The surface of bacterioferritin covered by this binder ran along two helices and an adjoining loop, mixing exposed hydrophobic side chains with charged and polar ones. The binder was a 64-residue minibinder made of two helices joined by a short loop. Every structure and binding outcome described here was computed, not measured.

Target sequence: MKGDPKVIDYLNQALTNELTAINQYWLHYRVLHHWGVRKLAEYERHESIDEMKHADTLSERVLFLDGLPNFQAIHKLKVGETVEEILKADLALEMEAIPLLKDAIAHCETVRDYVSREIFERILESEEEHVDFLETQFDMIERMGLQNYVQLQSEPAGED

Starting binder: SKSEELRKQAKSLEENMIKQFEEMFKILEEKGLSPEEIEDLYAFMGFMMKIIKSILKKAIKAAQ

The predicted pose of the binder on its target:
Amino acid sequence: MKGDPKVIDYLNQALTNELTAINQYWLHYRVLHHWGVRKLAEYERHESIDEMKHADTLSERVLFLDGLPNFQAIHKLKVGETVEEILKADLALEMEAIPLLKDAIAHCETVRDYVSREIFERILESEEEHVDFLETQFDMIERMGLQNYVQLQSEPAGED
Amino acid sequence: SKSEELRKQAKSLEENMIKQFEEMFKILEEKGLSPEEIEDLYAFMGFMMKIIKSILKKAIKAAQ
């Protein structure tokens, strides 16, 4: 099916953001795991996998619309030097992605591409949930202090 | 041709993915991760290469 060129462009811009997130969250997973911060490391690993699912969905839609998925464009990876820097880098990446998704949704409405709009809406919901998680971590750090937060995130994810 | 263009882009995509993974290996080495810890990146590479293979299959089918 021939798609709207601007919808295809939005899909590819979102794909670039997803590829950046996939790699950055996987690096943060490995670094946190190396430091023994295993609970937060497992969260980063799961988030990287979720972004892979978004990238797969976006690339399939581009192909369906007779576009070519752009896997060659990736933004600069920002790997934090501390637990707090890791959380800040992840939040910044999410906050940069959200305006693009909102603009894409608005454009999909104007050209009546409802299936692409729904894809962007599901991804937006996922990214907003990630932002909520990250903001909650900063609130916890403020409440209990960084050392206690790191100790909490270094405990196993539970035995049940 | 359009098919030949798609195949060239798919090959370039694979080469760029390998380059990106080489950069990620360097980052982890600089952070002091052991060879065993870095080896898990191969499982991640496999997952990403699955996406590439899916795209190559769809692009070739579309060119027929």

Each design was made from the best one so far, called the parent, and compared with it.

K58N ranked lower than the starting binder. On the binder's second helix, Lys58 had formed a salt bridge with target Glu60 and rested against Leu63. Asparagine is neutral and shorter, so it probably could do neither, though the variant gave no reliable pose to check.

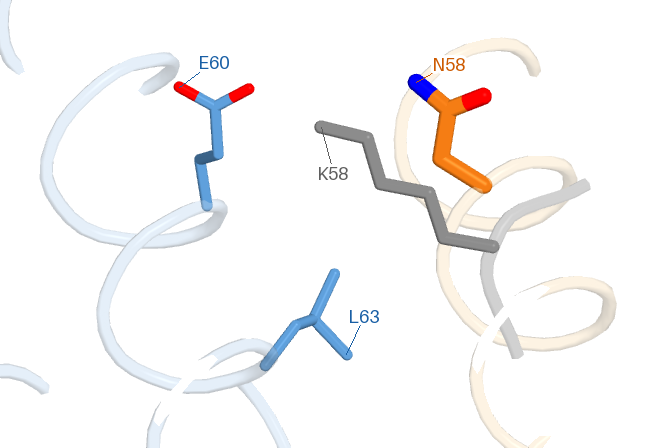
K58N beside target Glu60 and Leu63, with the old side chain in gray, the new one in orange and target residues in blue. In every panel, a dashed line is a polar contact in that particular model; some don't hold up in repeat predictions, and the text doesn't count them.

D40E was predicted to weaken binding. Binder Asp40, early in the second helix, had lain against target Arg30 in a salt bridge. The new complex could not be modelled with confidence, but since glutamate keeps the charge, its extra length may have been the problem.

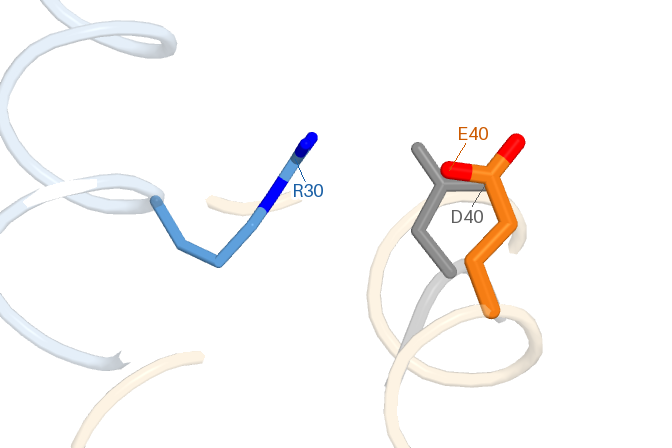
D40E near target Arg30, with the variant laid onto the parent's pose.

With L33T, predicted affinity decreased sharply. Leu33, in the binder's loop, had nestled against target Arg30 and His34. No dependable pose emerged, and a short, β-branched threonine may have been unable to fill that space or support the turn.

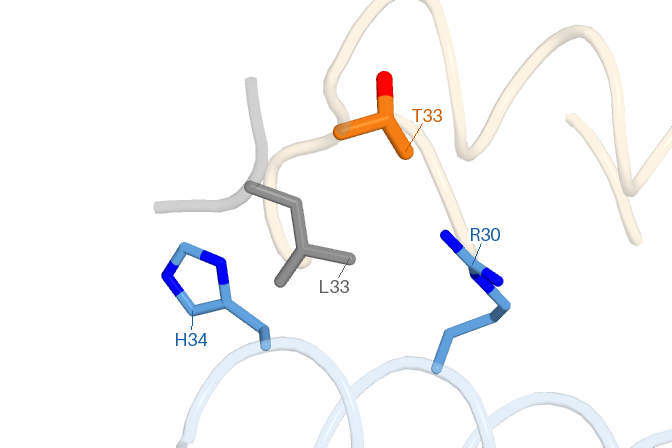
L33T with target Arg30 and His34.

A62K ranked higher and became the parent. Ala62, near the binder's C-terminus, had made no lasting contact. Lysine reached target Asp66 for a salt bridge and hydrogen-bonded to the backbone of Leu63 and Phe64. These lie where a target helix ends, a place where free carbonyls generally welcome a positive charge.

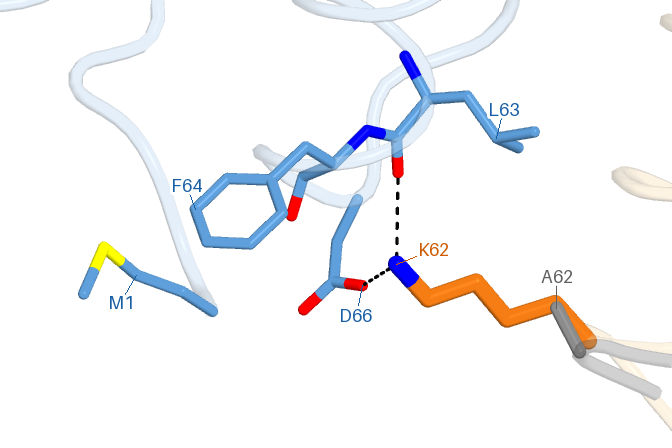
A62K with target Met1, Leu63, Phe64 and Asp66.

E37W+L56F was a much poorer predicted binder. At the start of the second helix, binder Glu37 had hydrogen-bonded to target His34 and the backbone of Arg30, while binder Leu56 had touched target Phe71. The variant's placement was uncertain, and either lost hydrogen bonds or added bulk could have been responsible.

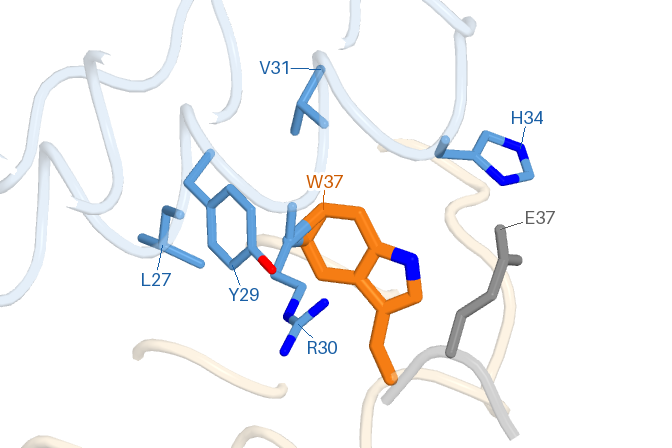
E37W with target Leu27, Tyr29, Arg30, Val31 and His34.

K62E ranked far lower. Glutamate cannot donate the hydrogen bonds that binder Lys62 had given the target backbone, and it would face target Asp66 with a like charge. Repulsion was a plausible cause, consistent with the gain from lysine, although no trustworthy pose confirmed it.

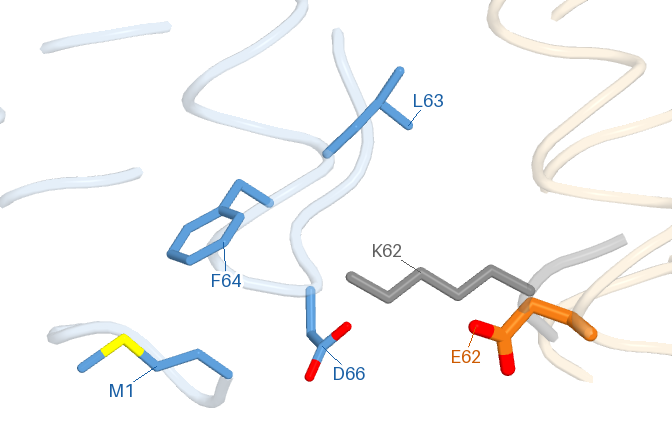
K62E with target Met1, Leu63, Phe64 and Asp66.

F21M+F44M was expected to reduce affinity greatly. Binder Phe21, on the first helix, had only grazed target Asn23, whereas Phe44, on the second, had covered target Ile22, Trp26 and Met52. Losing the ring over that hydrophobic patch seemed the likelier cause, but the edits were not separated and the binding mode was unresolved.

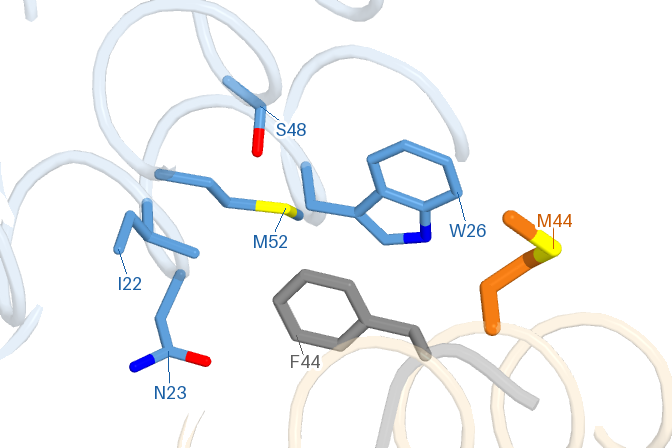
F44M with target Ile22, Asn23, Trp26, Ser48 and Met52.

I51W was predicted to strengthen binding and was kept. Midway along the second helix, the parent's Ile51 had hardly reached target Asp56. Tryptophan spread across target Leu19, Ala55, Asp56 and Phe71 and hydrogen-bonded to Asp56. A broad ring with one donor apparently suited this greasy site with an acidic edge, even though binder Ile55 lost contact with target Ser59.

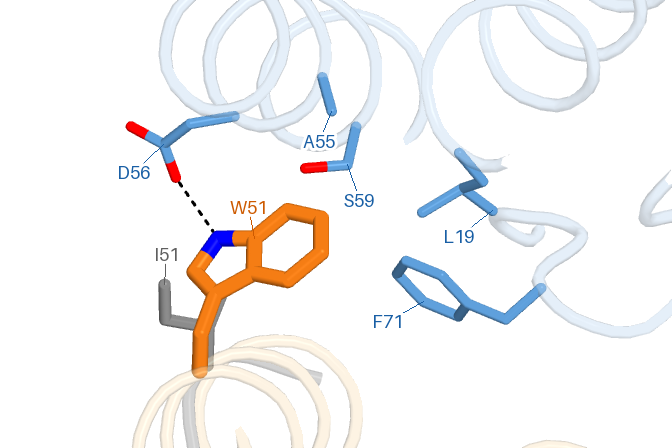
I51W with target Leu19, Ala55, Asp56, Ser59 and Phe71.

Predicted affinity decreased with E37K. Binder Glu37 had leaned on target His34 and hydrogen-bonded to it, while lysine found no stable partner, and binder Leu56 also came away from target Phe71. An acid probably fitted better beside the target's His34 and positively charged Arg30.

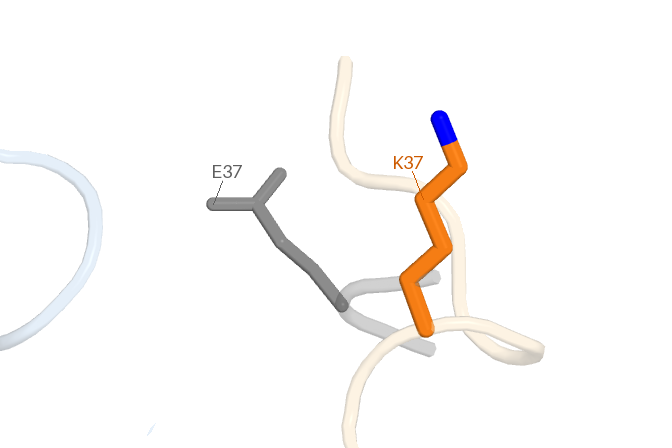
E37K, with the parent laid onto the new pose and no target residue close enough to draw.

N16F+I52V ranked higher, and both edits were carried forward. On the first helix, binder Asn16 had only brushed target Gln72, but phenylalanine lay against both Gln72 and Ile74 of the target loop. On the second, Val52 kept isoleucine's contact with target Phe71. Binder Ile55 and Lys58 lost their packing against target Pro69 and Leu63, respectively. The new aromatic contact may have outweighed those losses, though neither edit was tried alone.

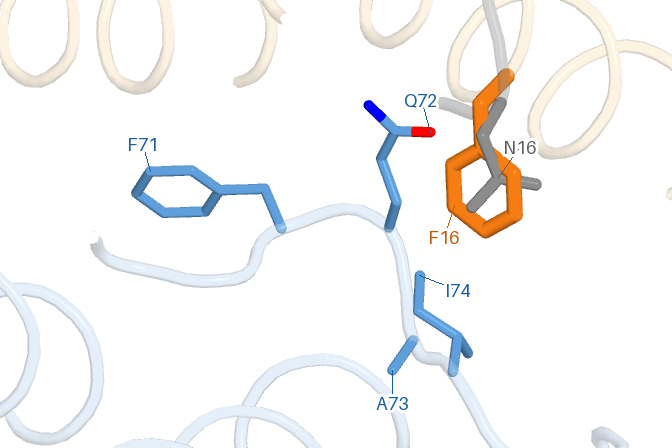
N16F with target Phe71, Gln72, Ala73 and Ile74.

I55L made a poorer predicted binder. Ile55, on the second helix, had fitted among target Glu60, Leu63 and Phe71, whereas leucine met Ser59 and Phe71. Binder Ile27 also lost target Leu27, and binder Met48 lost target Met52, suggesting that moving one branch point altered how both helices sat.

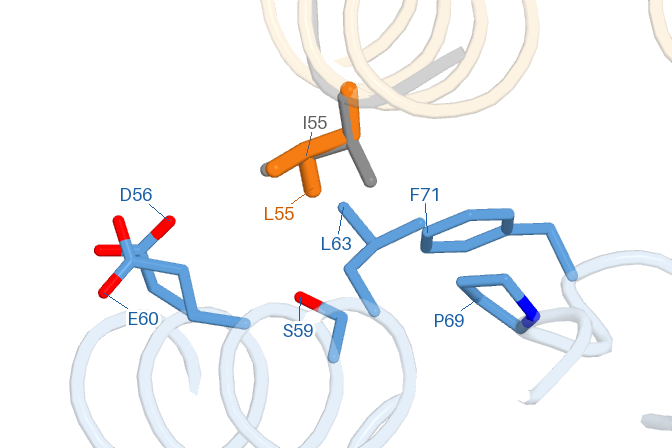
I55L with target Asp56, Ser59, Glu60, Leu63, Pro69 and Phe71.

K2E+S12E left predicted affinity about the same, so the parent stayed. In the binder's first helix, Lys2 had hydrogen-bonded to the backbone of target Asp66, and Ser12 to target Gln72. Both bonds disappeared, while binder Lys58 regained target Leu63. These probably exposed bonds may have been worth little, since water competes for such partners.

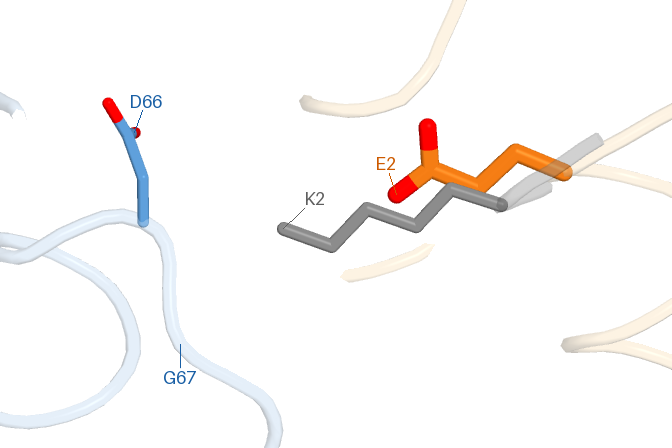
K2E with target Asp66 and Gly67.

Q9K+L13T was expected to enhance affinity and became the parent. On the first helix, Lys9 settled against target Leu68, which glutamine had only skimmed. Binder Leu13 had touched target Phe71 and Gln72; threonine gave up Phe71 but added a hydrogen bond to Gln72. Binder Phe16, Ile55 and Lys58 gained contacts with target Phe71, Pro69 and Leu63, respectively, while binder Lys62 lost its bond to the backbone of target Phe64. Together the edits seemed to seat the binder more snugly along the target loop.

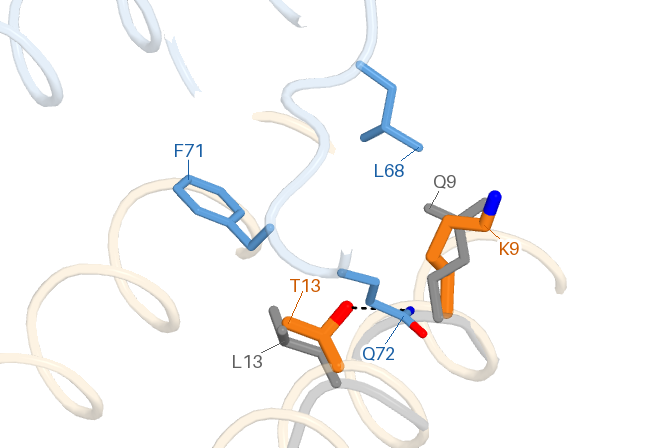
Q9K+L13T with target Leu68, Phe71 and Gln72.

M24Q ranked level with the parent and was not kept. Met24, on the first helix, had contacted target Asn23 and Leu27. Glutamine retained both, hydrogen-bonded to Asn23 and reached target Leu77, and binder Leu41 picked up target Leu27. However, binder Phe16 lost target Phe71 and binder Ile55 lost target Glu60, so gains and losses may have cancelled.

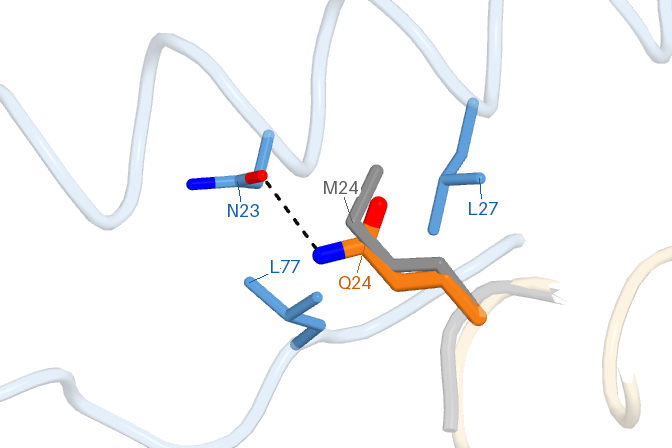
M24Q with target Asn23, Leu27 and Leu77.

S12E alone made no appreciable difference to predicted binding and was set aside. Binder Ser12's hydrogen bond to target Gln72 gave way to a glancing contact, and binder Lys31 slipped off target Val31. The serine's bond again looked dispensable.

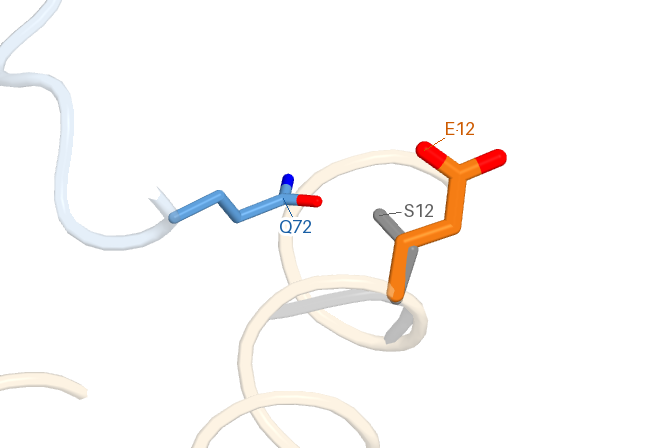
S12E with target Gln72.

With K31Y, predicted affinity was essentially unchanged, and the parent stood. At the end of the first helix, Lys31 had touched target Val31 and Val79 and formed a salt bridge with Glu81. Tyrosine contacted all three, added target Trp35 and Gly80, and hydrogen-bonded to the backbone of Val79 and Gly80. The wider footprint perhaps only repaid the lost salt bridge.

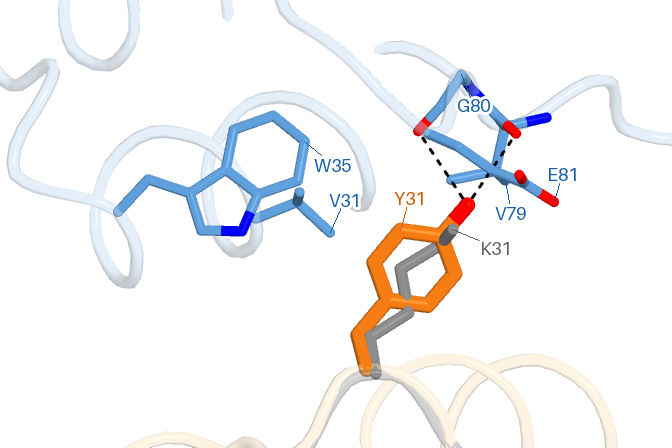
K31Y with target Val31, Trp35, Val79, Gly80 and Glu81.

F44N+F47P ranked lower. Binder Phe44 had covered target Ile22, Asn23, Trp26 and Met52, of which asparagine retained only Trp26. A turn further on, proline lost Phe47's contact with target Met52, and binder Trp51 also parted from target Leu19. Reduced hydrophobic cover and proline's tendency to disrupt a helix could each have contributed.

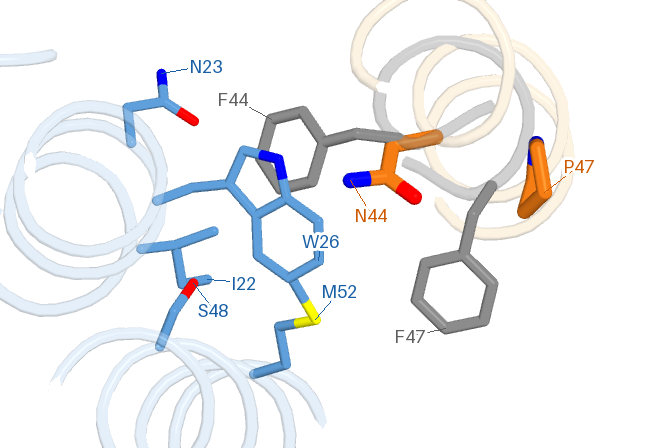
F44N+F47P with target Ile22, Asn23, Trp26, Ser48 and Met52.

The best design overall carried Q9K+L13T+N16F+I51W+I52V+A62K. It ranked far higher than the starting binder, and its interface was predicted with confidence.

Final binder: SKSEELRKKAKSTEEFMIKQFEEMFKILEEKGLSPEEIEDLYAFMGFMMKWVKSILKKAIKKAQ

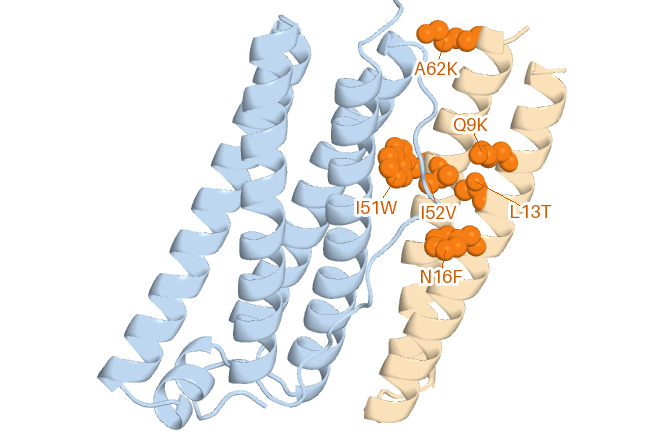
The final complex, with the target in pale blue, the binder in pale orange and side chains that differ from the start as orange spheres.

For this target, the predictions favored a hydrophobic core on the binder's second helix. Phe44 and Phe47 covered the patch around target Met52, Trp51 combined packing with a hydrogen bond to target Asp56, and Val52, Ile55 and Leu56 gathered around target Phe71. On the first helix, they favored a long Lys9, a small polar Thr13 and an aromatic Phe16 along the target loop from Leu68 to Ile74, although each arrived in a paired edit.

Around that core, the predictions favored leucine at binder position 33 and matched polar partners: binder Glu37 and Asp40 facing target His34 and Arg30, and binder Lys58 and Lys62 facing target Glu60 and Asp66. Binder positions 2, 12, 24 and 31 tolerated the edits tried, and extra contacts alone did not ensure a higher rank. The changes to avoid, as modelled, were reversing the charge at 37 or 62, shortening the side chain at 33 or 58, replacing the second helix's phenylalanines (tried only in paired edits), and even the conservative-looking D40E and I55L.